Target: an archaeal PAS domain-containing protein.

Target sequence: MAKQESKTQHEELIKGVYEQLKEVLEESKQAIYIYYDDTHKICNQRFASLLGYKSVEEWSAVNKPFTEAFVNDESQEILVTTYRNAMEDKIGSDIEVSWKKKTGESVRTKVIMVPISHNGELLALHFISKI

Starting nanobody (VHH), numbered sequentially along the chain: AVQLQASGGGFVQPGGSLRLSCAASGFTFSKYVIGWFRQAPGKEREFVSAIIVIIDASYYADSVKGRFTISRDNSKNTVYLQMNSLRAEDTATYYCAATDLFTFSSRGGYDYWGQGTQVTVSS

In silico complex, binder last:
């Protein structure tokens, strides 16, 4: 009961967040992703393409640990530390991240990470831009 | 026409507090990022804080975290910056600025700027 309820709640959570931000995600000129956990995340097409994925669905379906899948070693600690601080303090921050593309190539960006709340749950919203 | 009016500046002693207001008109408030920036004489304009209105999410420059709080009142189309524990280095002209989420790509890429309001922190 608790495990199934939790899973269903997280799926509804990410759907609700998507609907709230749909216009921004679909029409922004900036790459954006939203992260709740490794199996509940979504982005816009610009972010999927930035990392070399064909679609948002392909990117979202990757269920490996996020930093292992998408983040080069040199940026893993700063991303995790920034994420932890944002969730604990509920304060956004910006950093630079070196991403691992699907092809194995790297891309460096600025990241503005902002904690957001939806139905009492915290998520991390990210705005990504070129350096 | 989009208009932003910043107010609430003044003279305050170190450790004091001020609350700045940014009244906005001429756009759909909920689709914007509203930010505060400041500029001291002879210095570059720097980011202070911003709020992403549609989701009520905020972020801050490291230098003001824990001391400043950004908030909104949708009924008045107004964003506030509560500044506590003010220091001499917070002395600057403060500007509010707005950009929509479709073009939001950096801290400095805001489309609309208000007139500044002066904050002076001195004993």
């Amino acid at each position: 009961m608790a495990k199934q309820e939790s899973k269903t709640q997280h799926e509804e959570l990410i759907k609700g967040v998507y609907e709230q931000l749909k216009e921004v995600l679909e029409e922004s000129k900036q790459a954006i992703y939203i992260y709740y956990d490794d199996t509940h995340k979504i982005c816009n097409q610009r972010f999927a393409s930035l990392l070399g994925y064909k679609s948002v669905e392909e990117w979202s379906a990757v269920n490996k640990p996020f930093t292992e899948a998408f983040v080069n070693d040199e940026s893993q600690e700063i991303l995790v530390t920034t994420y932890r601080n944002a969730m604990e303090d509920k304060i956004g921050s910006d950093i630079e991240v070196s991403w691992k593309k699907k092809t194995g190539e790297s891309v460096r960006t600025k990241v503005i990470m902002v904690p957001i709340s939806h139905n009492g749950e915290l998520l991390a919203l990210h705005f990504i831009s070129k350096i | 026409a989009v208009q932003l009016q910043a107010s609430g500046g003044g003279f305050v002693q170190p450790g004091g507090s001020l609350r700045l207001s940014c009244a906005a008109s001429g756009f759909t408030f909920s689709k914007y990022v509203i930010g505060w920036f400041r500029q001291a004489p002879g210095k570059e304009r720097e980011f202070v804080s911003a709020i992403i209105v549609i989701i009520d999410a905020s972020y801050y420059a490291d230098s003001v975290k824990g001391r400043f709080t950004i908030s909104r009142d949708n009924s008045k189309n107004t964003v506030y910056l509560q500044m506590n524990s003010l220091r001499a280095e917070d002395t600057a002209t403060y500007y509010c600025a707005a950009t929509d989420l479709f073009t939001f790509s950096s801290r400095g890429g805001y489309d609309y700027w208000g007139q500044g309001t002066q904050v002076t922190v001195s004993s």

All structures and effects on binding described here are computed predictions that only experiments could confirm.

## Step 1: Tyr59Thr

Tyr59Thr, in the binder's CDR2, is expected to hurt binding. It trades a large aromatic side chain for a short polar one. Neither this variant nor the starting design can be placed reliably on the target, so contacts cannot explain the result. The starting design remains the incumbent, the best design so far.

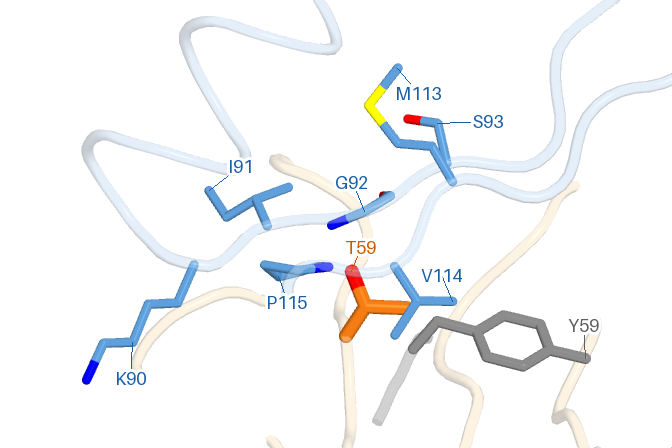
Tyr59Thr with target residues including Ile91, Gly92, Ser93 and Val114, showing the old side chain in gray, the new one in orange and the target's residues in blue. In every panel, a dashed line is a polar contact in that particular model; the text goes by what most predictions agree on, which may be fewer bonds.

## Step 2: Lys31His

In CDR1, Lys31His is predicted to hurt and is dropped. Histidine is shorter than lysine and mostly uncharged, but with the binding mode still uncertain, no particular contact can be blamed.

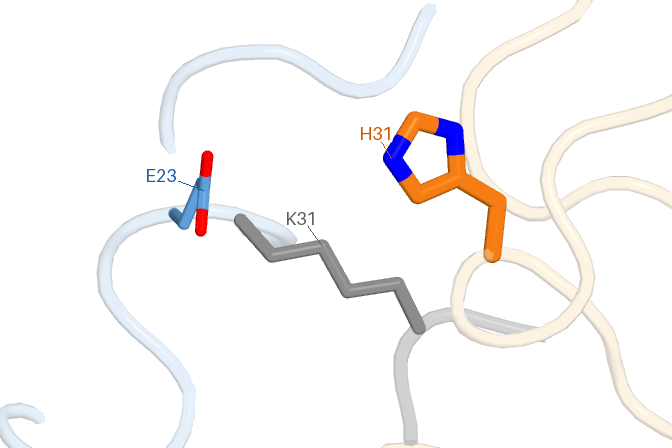
Lys31His beside target Glu23.

## Step 3: Ser58Thr and Phe104His

Pairing Ser58Thr in CDR2 with Phe104His in CDR3 is expected to hurt. The first adds a methyl group, and the second brings in a smaller, more polar ring. There is no dependable complex to interpret, and their effects cannot be separated. Neither is kept.

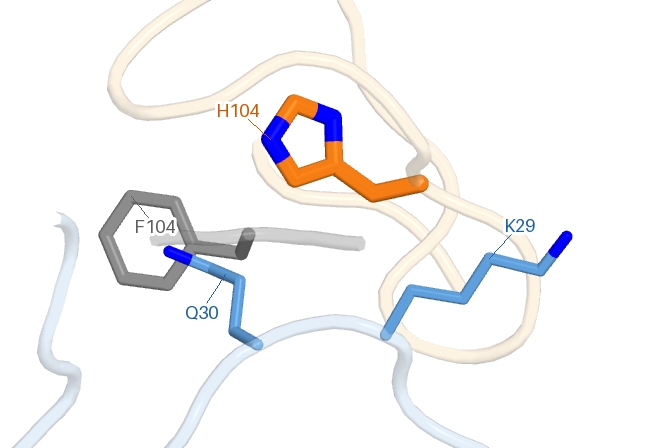
Phe104His near target Lys29 and Gln30, with the old binder overlaid on the new pose.

## Step 4: Lys31Leu and Ala57Lys

Lys31Leu in CDR1 and Ala57Lys in CDR2 are together predicted to hurt. One loop loses a positive charge while the other gains one. The binder's placement remains unresolved, leaving the cause unknown, and the starting design stays the incumbent.

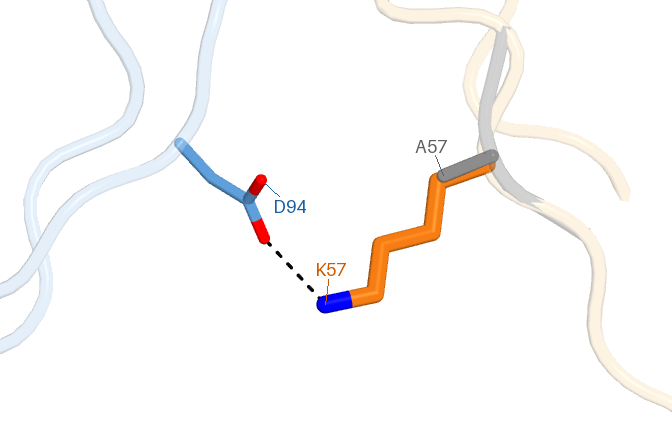
Ala57Lys near target Asp94, with the old binder overlaid on the new pose.

## Step 5: Phe102Ser and Thr103Glu

Phe102Ser and Thr103Glu, neighbors in CDR3, are expected to help greatly, and this variant becomes the incumbent. The binder now takes a well-defined position in the model. Its Ser102 rests against target Glu27, and its Glu103 forms a salt bridge with target Lys29.

This part of the target, where a helix runs into a loop, is polar and charged. It plausibly suits a small hydroxyl and a carboxylate better than a bulky hydrophobic ring, although neither substitution can be credited alone.

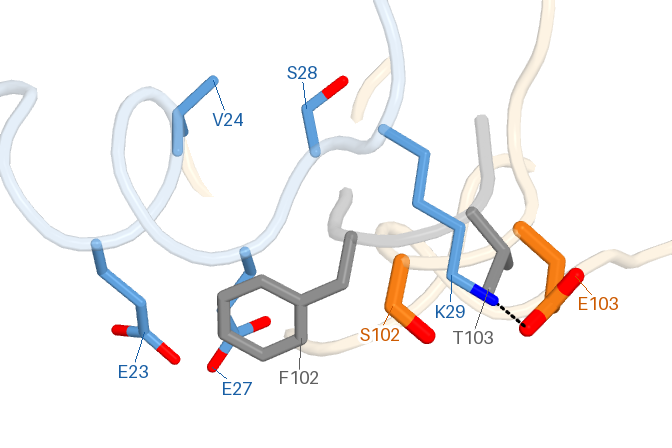
Phe102Ser and Thr103Glu with target Glu23, Val24, Glu27, Ser28 and Lys29.

## Step 6: Ile55Val

Ile55Val in CDR2 is expected to make little difference. Isoleucine touches Leu21 on the target helix, and the smaller valine touches both that residue and target Ile116. Elsewhere, the gains include a backbone hydrogen bond between binder Ser58 and target Gly92, and the losses include the salt bridge from binder Lys31 to target Glu27. These shifts may roughly cancel. The incumbent keeps Ile55.

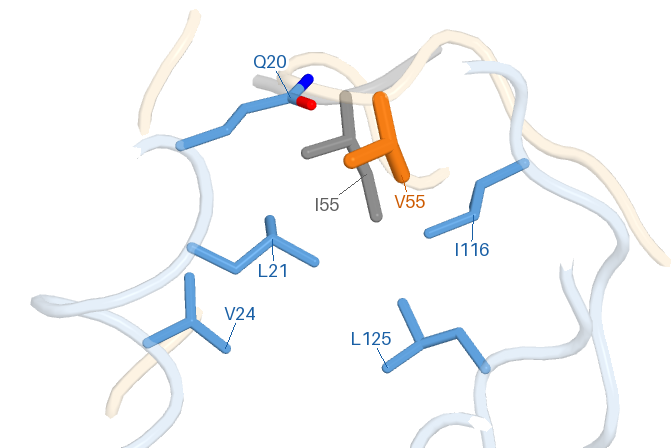
Ile55Val among target Gln20, Leu21, Val24, Ile116 and Leu125.

## Step 7: Ser106Glu

The CDR3 substitution Ser106Glu is predicted to hurt badly and is discarded. In the incumbent, serine hydrogen-bonds to target Gln30 and Ser129 and to the target backbone at Lys110 and Ser129. Glutamate still lies against target Lys110 and Ile112, but it loses those bonds and puts a negative charge close to target Asp94. Both the lost bonds and the repulsion probably contribute.

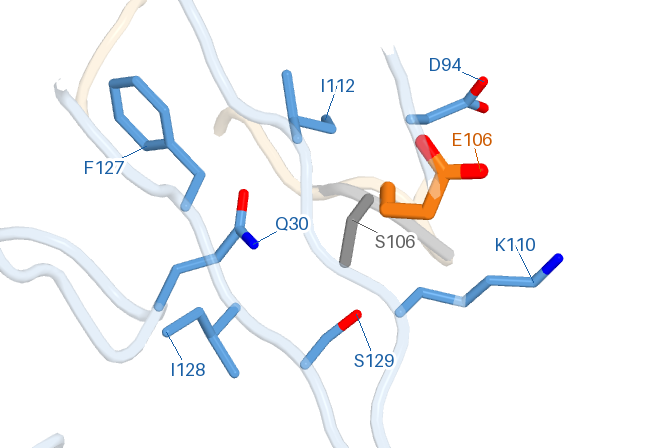
Ser106Glu with target residues including Gln30, Asp94, Lys110, Ile112 and Ser129.

## Step 8: Tyr59Phe

Tyr59Phe is expected to hurt severely. The incumbent's CDR2 tyrosine lies across the target's strands, touching Gly92, Ser93, Asp94, Ile112 and Val114. With phenylalanine, the complex can no longer be modelled with confidence. Only the hydroxyl has been removed, which suggests that the ring's polar tip matters on this partly polar surface, though no specific hydrogen bond accounts for it. Tyr59 stays.

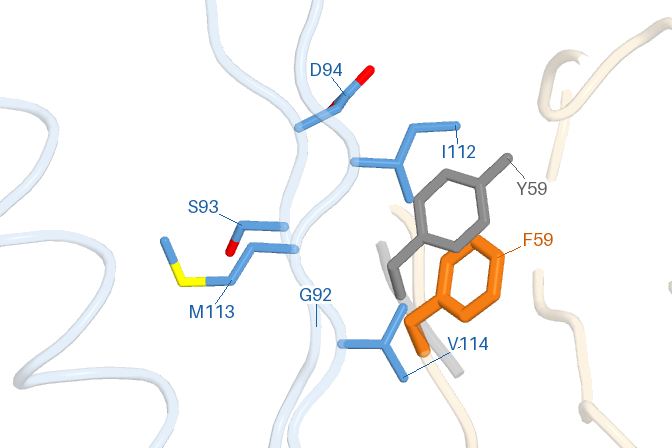
Tyr59Phe with target Gly92, Ser93, Asp94, Ile112, Met113 and Val114.

## Step 9: Tyr59Arg and Ser106Met

Combining Tyr59Arg in CDR2 with Ser106Met in CDR3 is predicted to hurt substantially, so the incumbent stands. The pair removes both the ring that covers the target's strands and the serine hydroxyl that bonds to target Gln30 and Ser129. Either loss could matter, but the variant has no reliable docked position from which to judge the new side chains.

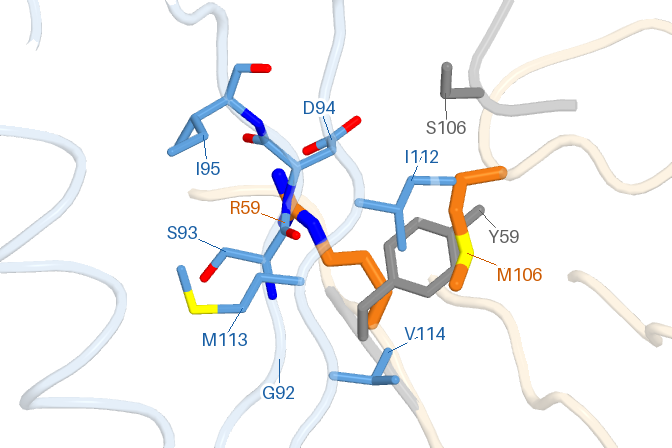
The Tyr59Arg and Ser106Met variant overlaid on the earlier design's pose, with target residues including Gly92, Asp94, Ile112 and Val114.

## Step 10: Tyr59Arg and Arg107Tyr

Tyr59Arg, this time with Arg107Tyr in CDR3, is expected to hurt a great deal. Binder Arg59 keeps contact with target Gly92 and forms a salt bridge with Asp94, but gives up the tyrosine's packing against Ser93, Ile112 and Val114. Next door, binder Tyr60 loses its backbone hydrogen bond to target Gly92.

At binder position 107, arginine touches target Lys110, Ser129 and Ile131 and bonds to the backbone of Lys130, whereas tyrosine touches only Ile112. The new salt bridge apparently cannot offset the combined losses. Neither substitution is carried forward.

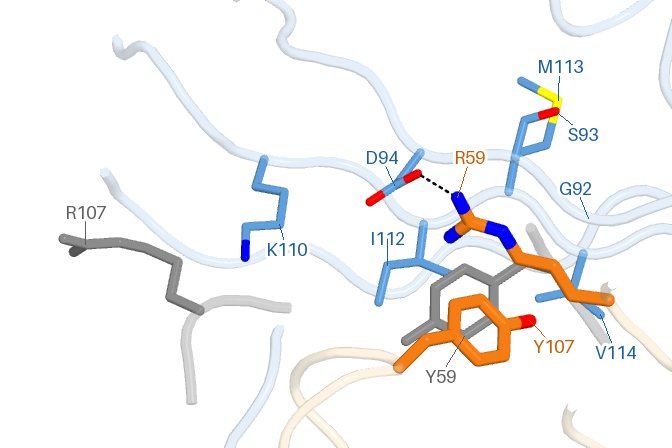
Tyr59Arg and Arg107Tyr with target residues including Gly92, Asp94, Lys110, Ile112 and Val114.

## Step 11: Ser106Thr

In CDR3, Ser106Thr is predicted to hurt sharply. Threonine preserves the hydrogen bonds to target Gln30 and Ser129 and adds contact with Phe127, but loses serine's bonds to the target backbone at Lys110 and Ser129. Farther off, binder Lys31 loses its salt bridges to target Glu23 and Glu27. The extra methyl group may crowd the site and shift the binder. The incumbent retains serine.

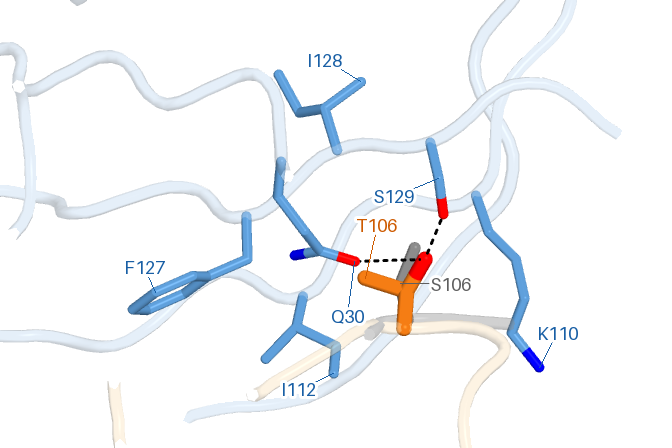
Ser106Thr with target residues including Gln30, Lys110, Ile112, Phe127 and Ser129.

## Step 12: Ile52Thr

Ile52Thr in CDR2 is expected to hurt markedly and is set aside. Isoleucine sits against target Phe127, while threonine makes no lasting contact with the target. Binder Ala57 and Tyr59 also lose touch with target Val114. A smaller, polar side chain probably leaves this hydrophobic patch poorly covered and loosens the packing around it.

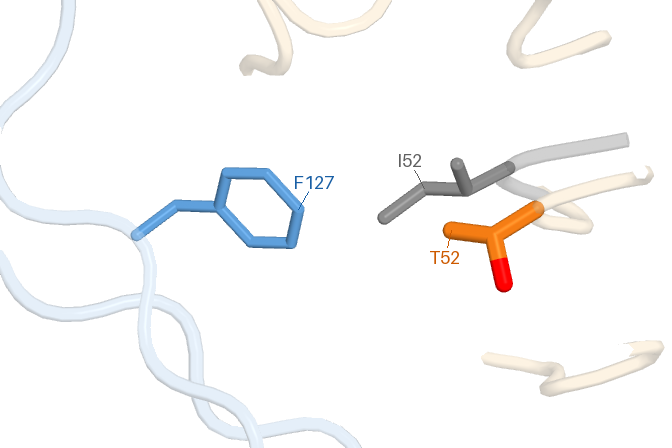
Ile52Thr with target Phe127.

## Step 13: Tyr59Gln

The prediction for Tyr59Gln is that it hurts greatly. The CDR2 tyrosine's broad contact with the target's strands gives way to an uncertain binding mode. Glutamine can form hydrogen bonds but has no aromatic face. Taken with the phenylalanine result, this suggests that the site favors ring and hydroxyl together. The incumbent is unchanged.

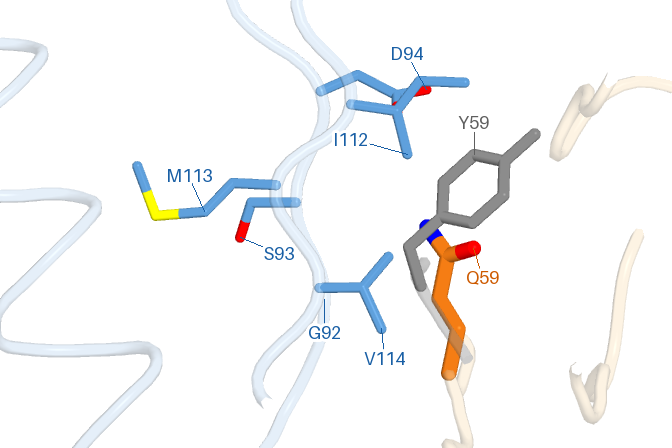
Tyr59Gln with target Gly92, Ser93, Asp94, Ile112, Met113 and Val114.

## Step 14: Phe104Leu

Phe104Leu, in CDR3, is expected to hurt heavily and is not kept. Phenylalanine spans target Ile112 and Phe127. Leucine holds on to Phe127 and gains a hydrogen bond from its backbone to target Gln30, but no longer reaches Ile112. The salt bridges from binder Lys31 to target Glu27 and from binder Glu103 to target Lys29 also disappear. Leucine is hydrophobic too, so the ring's size and flat shape are the likely difference.

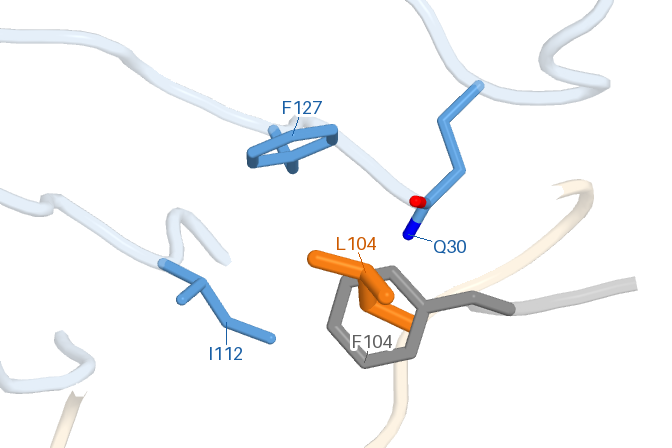
Phe104Leu with target Gln30, Ile112 and Phe127.

## Step 15: Leu101Phe

Leu101Phe, in CDR3, is expected to help and joins the incumbent. Leucine touches only Val24 on the target helix, while phenylalanine extends over Glu23, Val24 and Glu27. The broader coverage may explain the gain, since a ring can lie against the carbon stems of glutamates as well as against valine.

The neighboring contacts also rearrange. The backbones of binder Ser102 and Phe104 gain hydrogen bonds to target Ser28 and Gln30, respectively, while binder Ser105 leaves Gln30. Binder Glu103 now touches target Gln30 and loses its salt bridge to Lys29, so that charge pair appears dispensable.

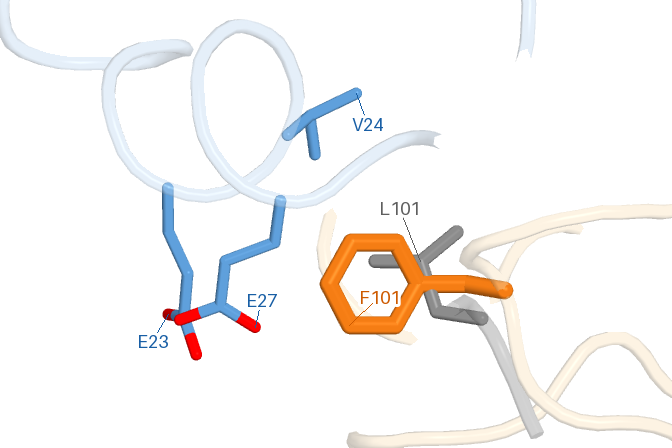
Leu101Phe with target Glu23, Val24 and Glu27.

## Step 16: Glu103Asp

Glu103Asp is predicted neither to help nor to hurt appreciably. The shorter CDR3 side chain contacts target Lys29 in place of Gln30. Binder Ile52 loses contact with target Val114, and binder Ser106 loses a hydrogen bond that it makes to target Asp94 in the incumbent, at little apparent cost. Either acid seems acceptable beside this target loop, and Glu103 stays.

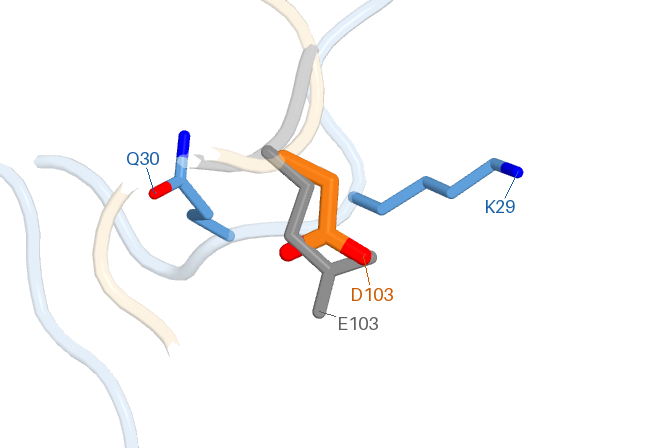
Glu103Asp with target Lys29 and Gln30.

## Step 17: Phe104Arg

The CDR3 substitution Phe104Arg is expected to hurt severely and is dropped. Phenylalanine covers target Ile112 and Phe127, whereas the arginine variant cannot be positioned reliably. A flexible, charged side chain is presumably a poor match for that nonpolar surface.

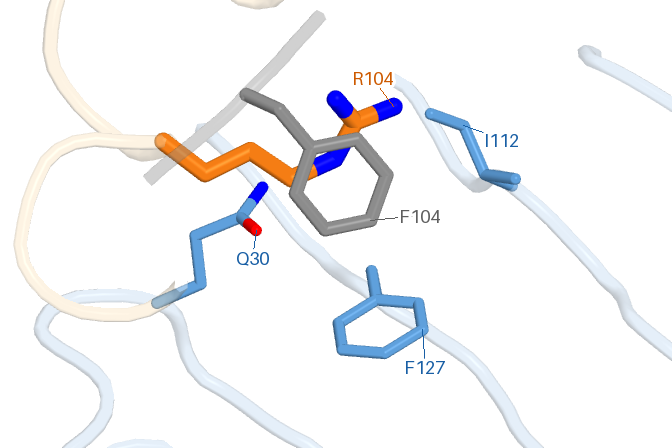
Phe104Arg with target Gln30, Ile112 and Phe127.

## Step 18: Ile55Val

Made on the incumbent that carries Phe101, Ile55Val is expected to help and is kept. Valine preserves the CDR2 contact with target Leu21 and adds target Leu125. Binder Ile54 gains contact with target Val24, and binder Ser58 forms a backbone hydrogen bond with target Gly92.

The smaller side chain may let CDR2 settle more snugly between helix and strands. However, the same substitution is neutral in step 6, where the Ser58 bond also appears, so that bond alone is an unlikely explanation. The benefit seems to depend on having Phe101 in place.

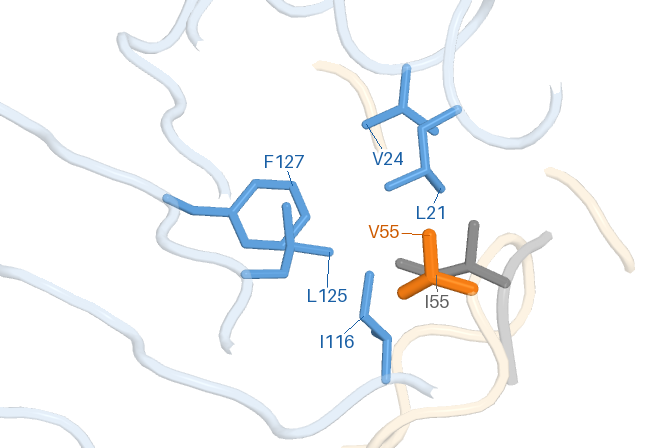
Ile55Val among target Leu21, Val24, Ile116, Leu125 and Phe127.

## Final design

The best design overall carries Ile55Val, Leu101Phe, Phe102Ser and Thr103Glu. Together they are expected to help binding greatly relative to the start, and the interface is predicted with confidence.

Final sequence: AVQLQASGGGFVQPGGSLRLSCAASGFTFSKYVIGWFRQAPGKEREFVSAIIVIVDASYYADSVKGRFTISRDNSKNTVYLQMNSLRAEDTATYYCAATDFSEFSSRGGYDYWGQGTQVTVSS

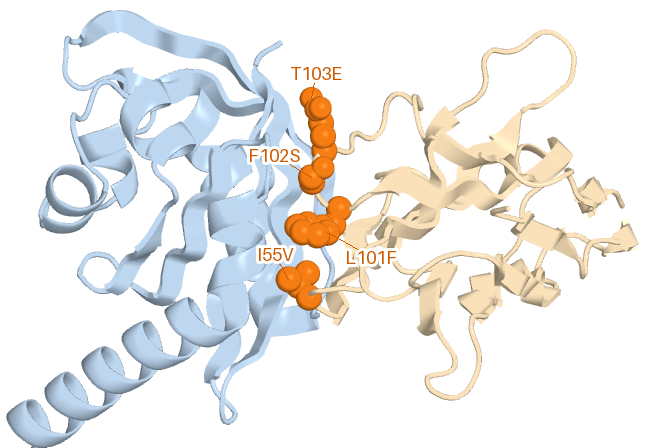
The whole final complex, with the target in pale blue, the binder in pale orange and the side chains that differ from the start as orange spheres.

## What the predictions favor

The predictions favor a binder that covers the hydrophobic strand surface formed by target Ile112, Val114 and Phe127, using tyrosine at binder position 59, phenylalanine at 104 and isoleucine at 52. Alongside these, the backbones of binder Ser58 and Tyr60 pair with target Gly92, and framework Lys65 hydrogen-bonds to target Ser93. Binder position 106 favors a small, unbranched serine, whose partner in the final model is target Asp94.

Along the target helix, the models prefer an aromatic ring at binder position 101 and, with that ring present, valine at 55, while binder Lys31 forms a salt bridge with target Glu23. Facing the target loop from Ser28 to Gln30, they favor serine at binder position 102 combined with either acidic residue at 103.

The changes to avoid are replacing binder Tyr59, even with phenylalanine, putting a smaller or charged side chain at 104, making 52 small and polar, and enlarging 106 or giving it a negative charge near target Asp94.